Target, a phasin family protein from Rhodospirillales: MTDKFAAATKTFEDAVSAAKQNVDGLVKSQQEQFEKASAQILKGFDELTALTKGNVDAVVKSGTIVAKGAEEAGKQVASFTQSSLEKSAATGKALLAVKTIQELVELQSSFAKASFETFVKESAKLQELSLKTAKDAFAPINDRLQVTVETLSKPVAAKAA

Starting minibinder: SDDDDDGGGGVFSDLFSKMVRVFFKAQVFIPEITKAVLRRLEEGLDDDELEESFEEAFAEMVA

Nothing here is measured: structures and effects on binding alike are a model's predictions.

## Variant 1

What does K18A/I30F/I33L/L45D do to the starting design, our first baseline?

Result: Predicted affinity falls. I30 lies against target T91, L95 and F111, whereas F30 meets S88 instead. L33 adds target G92, but A18 nearly loses V77. The ring may fit poorly at position 30, though simultaneous changes prevent assigning blame.

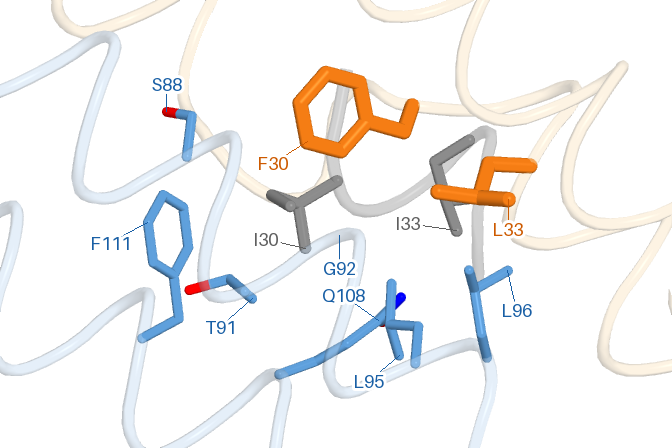
I30F/I33L near target S88, L95 and F111, with old side chains gray, new ones orange and target residues blue. In every panel, a dashed line is a polar contact in that particular model; only those that persist from model to model count as bonds in the text.

## Variant 2

How does D6S/V20T/P31L/T34S fare?

Result: It is predicted to strengthen binding and becomes the baseline. The contacts hardly explain why: T20 keeps target F119, S34 loses a hydrogen bond to Q108, and binder F16 gains target S123. Removing proline 31 may steady the first helix.

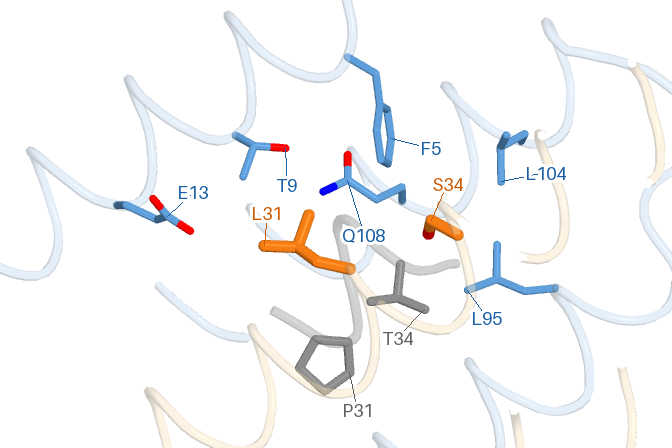
T34S/P31L near target L95, L104 and Q108, with the old binder overlaid on the new pose.

## Variant 3

What would you expect from G8P/K18R/F54L/M61G?

Result: Predicted affinity holds level, so the baseline stays. P8 settles against target V66, while L54 gives up G92, K93 and L96, and G61 gives up L85 and S88. These second-helix contacts may be dispensable, or their loss offset.

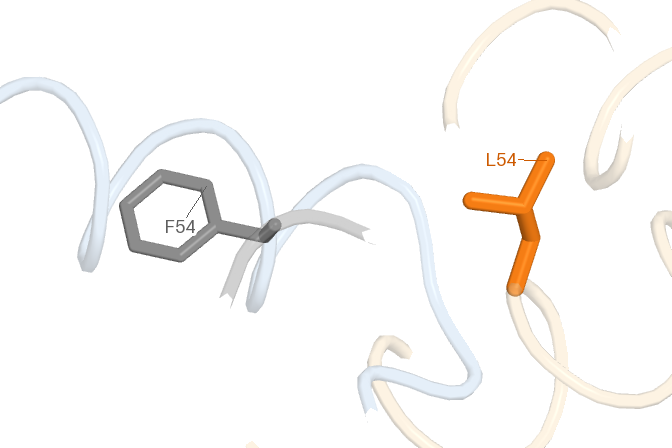
F54L, with the old binder overlaid on the new pose and no target residue near enough to draw.

## Variant 4

Does D4E/G10S/L31S/L41V shift the balance?

Result: The modelled interaction is about the same, and the changes are dropped. L41 rests on target loop residues K99, T100 and I101, which the shorter, still hydrophobic V41 only grazes. The other changed positions make little or no contact.

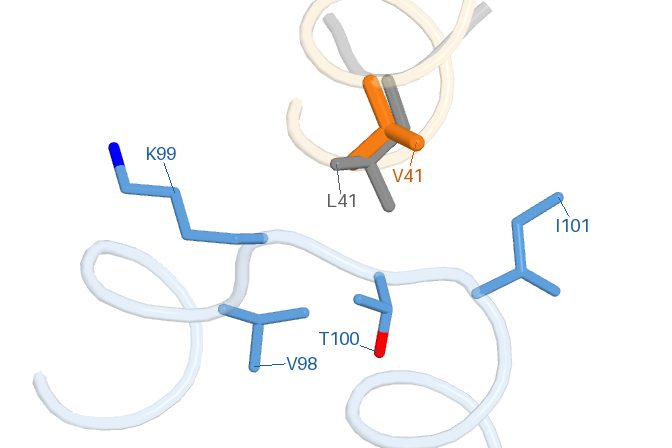
L41V beside target V98, K99, T100 and I101.

## Variant 5

Where does A26S/L50A take us?

Result: Predicted affinity rises, and both changes are carried forward. S26, like the alanine before it, only brushes target S88 and F111, while A50 retains little of leucine's contact with L96. The contacts leave this gain unexplained.

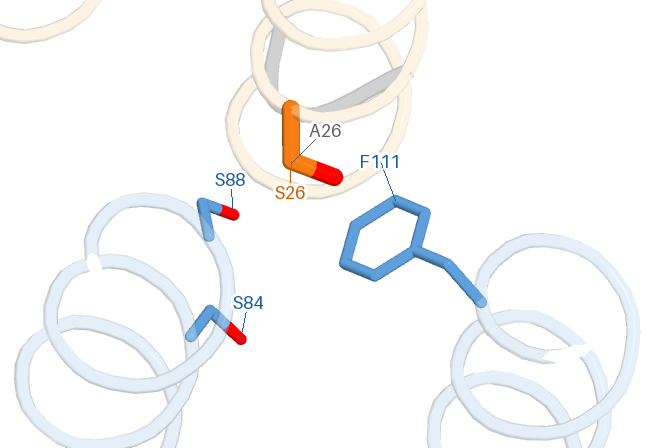
A26S near target S84, S88 and F111.

## Variant 6

What follows from F16I/I30A/E51P/M61L?

Result: The modelled interaction gets weaker. I16 keeps target L126 but loses S123 and Q127, and A30 keeps F111 but loses T91 and L95. Smaller side chains probably cover these surfaces less well, and proline 51 may disturb the second helix.

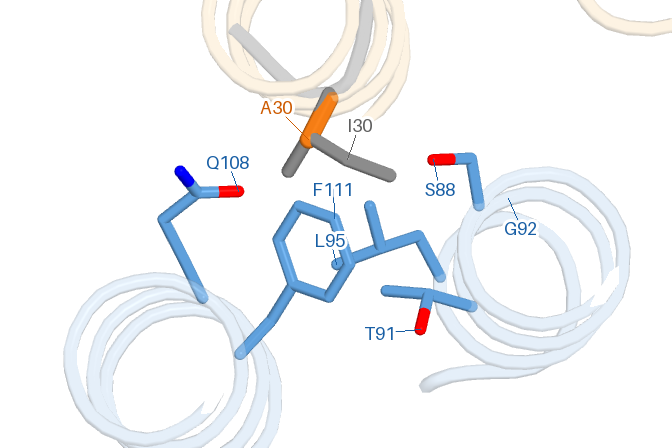
I30A near target T91, L95 and F111.

## Variant 7

How does the baseline respond to F29T/L41N?

Result: The pair is predicted to weaken binding. F29 leans on target S88 and L41 on the K99–I101 loop, but neither polar replacement finds a lasting partner. Since valine is tolerated at 41, lost hydrophobicity there, the missing ring at 29, or both may be responsible.

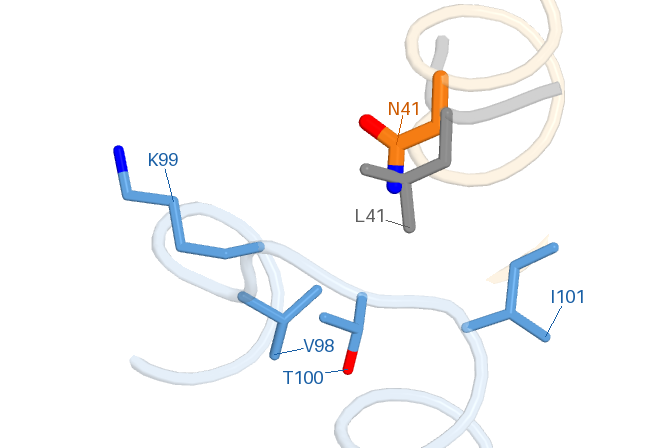
L41N beside target K99, T100 and I101.

## Variant 8

What happens with F16V/M19F/I33Y/F54Y?

Result: Predicted affinity falls sharply. F19 spreads onto target F119 and S123, and Y33 onto G92 and L96. However, V16 keeps only a trace of contact with L126, Y54 retains just G92, and binder F12 loses target L126 and L129. Added bulk may be displacing established packing.

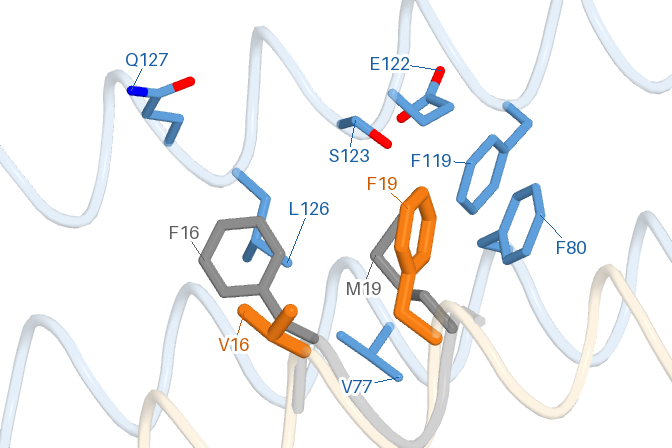
M19F/F16V near target F80, F119, S123 and L126.

## Variant 9

Which way does V11L/F12Q/L15F/A50R go?

Result: The modelled interaction weakens. F12 spans a broad target patch including A73, L126, L129 and T133, whereas Q12 holds only S130. F15 widens its contacts and R50 hydrogen-bonds to the backbone of target L96, but these gains apparently cannot replace the ring at 12.

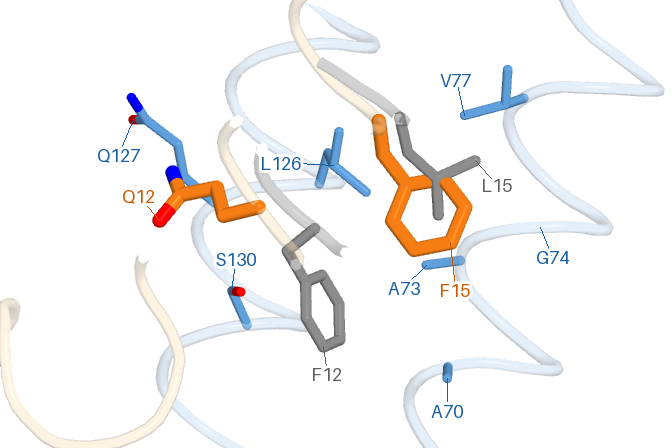
L15F/F12Q near target A73, V77, L126 and S130.

## Variant 10

What do you make of G8P/I33V/L45I/F54Y?

Result: The modelled interaction gets stronger, making this the baseline. Y54 preserves phenylalanine's packing against target G92, K93 and L96 and adds a hydrogen bond to the A89 backbone. P8 gains target V66, V33 keeps L95, and I45 stays off the interface. The new contacts plausibly help, although G8P and F54Y each also appear in a discarded variant.

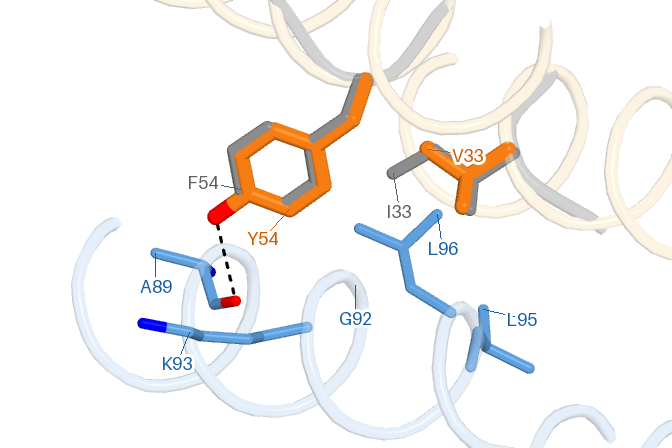
F54Y/I33V near target A89, G92, K93, L95 and L96.

## Variant 11

How does M19T/V33Y/S34L/M61F compare?

Result: It is predicted to weaken binding greatly. M19 stretches across target V77, F80, E122 and L126, while the short, polar T19 reaches only F80 and F119. Y33 and L34 add contact, and F61 keeps methionine's partners. Tyrosine 33 again accompanies a steep fall, so it is also suspect.

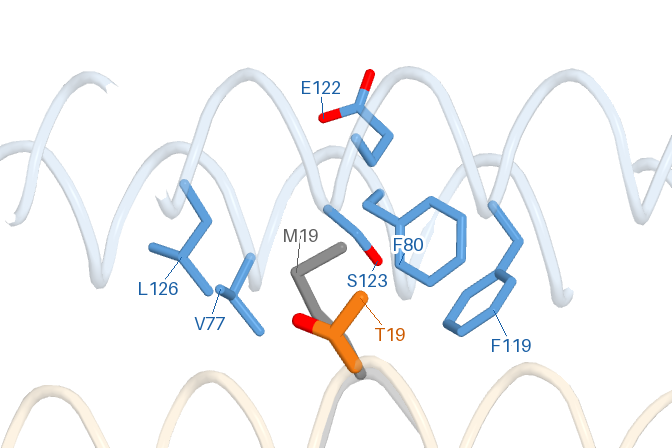
M19T near target V77, F80, F119 and L126.

## Variant 12

And if we make L15Y/F16Q/F23L/Y54H?

Result: Predicted affinity falls. Y15 hydrogen-bonds to the backbone of target A70, and Q16 to S123. Yet Q16 loses target L126 and Q127, L23 loses F116, and H54 disengages. The new polar bonds seem a poor trade for aromatic packing.

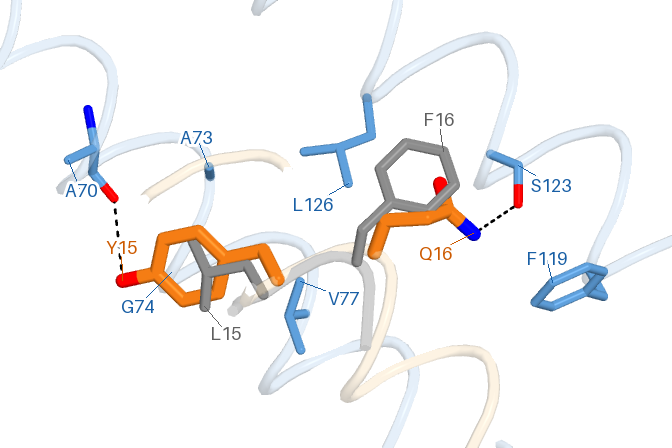
L15Y/F16Q near target A70, S123 and L126.

## Variant 13

What is the effect of Q27Y/F29Y/I30F/M61H?

Result: The modelled interaction gets much weaker. Y27 exchanges glutamine's hydrogen bond to target S115 for contact with F111 and A112. Y29 only skims S88, and H61 leaves L85 and S88. F30 keeps isoleucine's partners this time, so lost contact at 30 does not explain the fall.

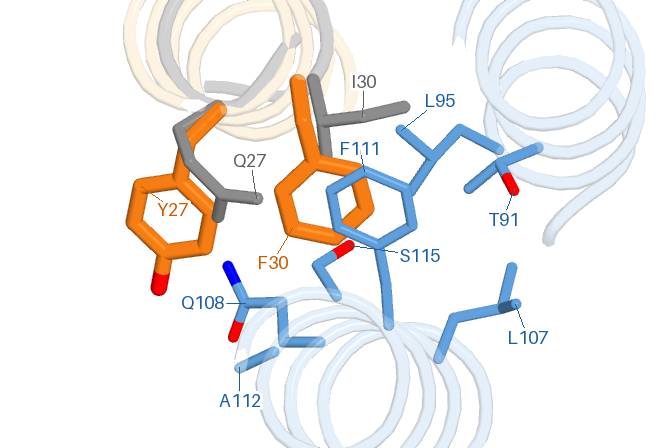
I30F/Q27Y near target L95, F111, A112 and S115.

## Variant 14

Where does T20I/S26F/S34R/L41Y land?

Result: Predicted affinity falls steeply. F26 presses against target S84, L85 and S88, R34 hydrogen-bonds to Q108, and Y41 to the backbone of K99 and T100. Meanwhile, binder L38, M61 and V62 lose target I101, S88 and L85, respectively. The large rings may crowd out their neighbours.

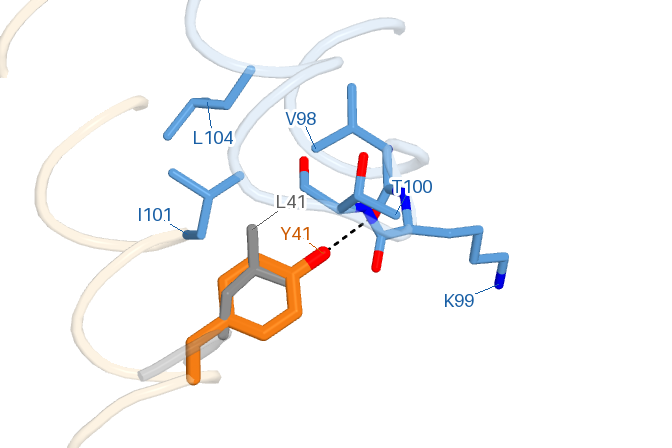
L41Y beside target K99, T100 and I101.

## Variant 15

What about K18W/V37Y?

Result: These changes are predicted to weaken binding substantially. W18 keeps target V77 and adds a hydrogen bond to T81. Y37 bonds to the backbone of V98 and K99 but gives up valine's contacts with L95 and L96, while binder L41 loses target K99 and T100. Tyrosine may be too large beside this loop.

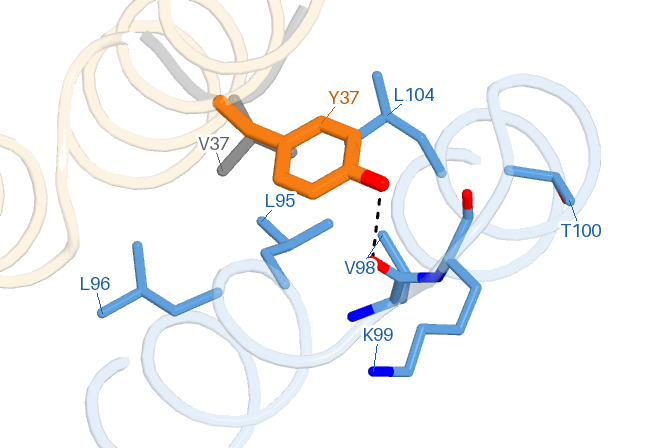
V37Y near target L95, L96, V98 and K99.

## Variant 16

How does P8V/L15I/K18A/F23W turn out?

Result: Predicted binding is essentially unchanged, and the baseline stands. V8 adds target T133 and A134, I15 trades G74 for L126, and A18 releases V77. W23 keeps F116 and F119, adds F80 and hydrogen-bonds to S115, suggesting room for a larger aromatic here.

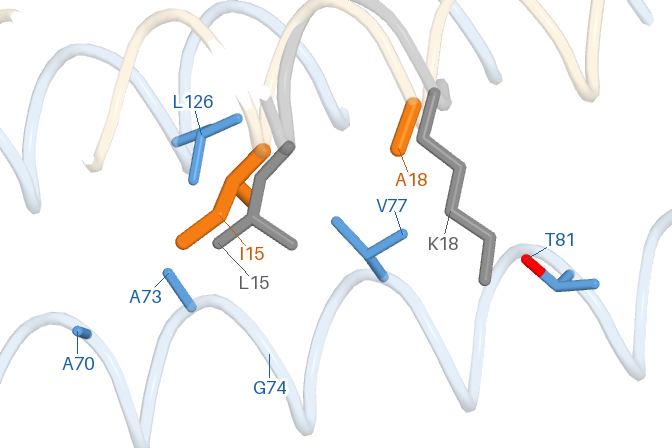
L15I/K18A near target A73, G74, V77 and L126.

## Variant 17

What comes of F12Y/L15A/F29S/L31A?

Result: The modelled interaction gets weaker. Y12 retains most of its packing and hydrogen-bonds to target T133 and the G69 backbone. But A15 exchanges A73, G74 and V77 for L126 alone, and S29 leaves S88 and G92. Shrinking these two hydrophobic side chains is a likely cost.

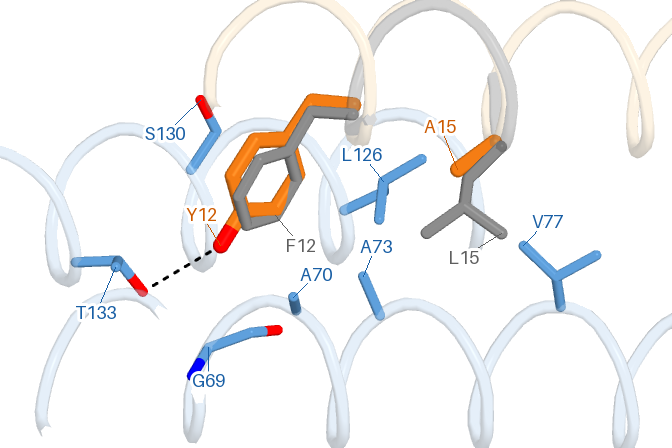
F12Y/L15A near target G69, A73, V77 and T133.

## What this target wants

The best design is variant 10, predicted to bind far more strongly than the start. It carries D6S/G8P/V20T/A26S/P31L/I33V/T34S/L45I/L50A/F54Y.

Final sequence: SDDDDSGPGGVFSDLFSKMTRVFFKSQVFILEVSKAVLRRLEEGIDDDEAEESYEEAFAEMVA

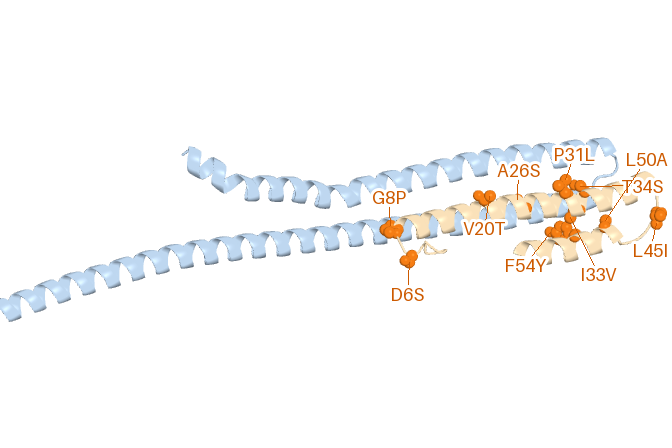
The final complex, with the target pale blue, the binder pale orange and side chains that differ from the start as orange spheres.

The predictions favor a long, mostly hydrophobic helical face, though no change is tested alone and each preference is an inference. Aromatics at binder positions 12, 16 and 23 cover the target helix bearing F116, F119, L126 and L129. A sizeable aliphatic residue at 15 and methionine at 19 cover target V77, while binder Q27 hydrogen-bonds to S115.

Further along, they favor binder F29 against target S88 and G92, I30 against L95 and F111, and aliphatic side chains at 33, 37, 38 and 41 along target L95–L104. Small residues suit 26 and 34, and proline may be best avoided at 31. On the second helix, Y54 combines packing with a hydrogen bond.

The predictions disfavor combinations that put small or polar residues in place of the main hydrophobic ones, or bulky rings at 26, 30, 33, 37 or 41. Extra hydrogen bonds do not appear to raise predicted affinity when existing packing is sacrificed.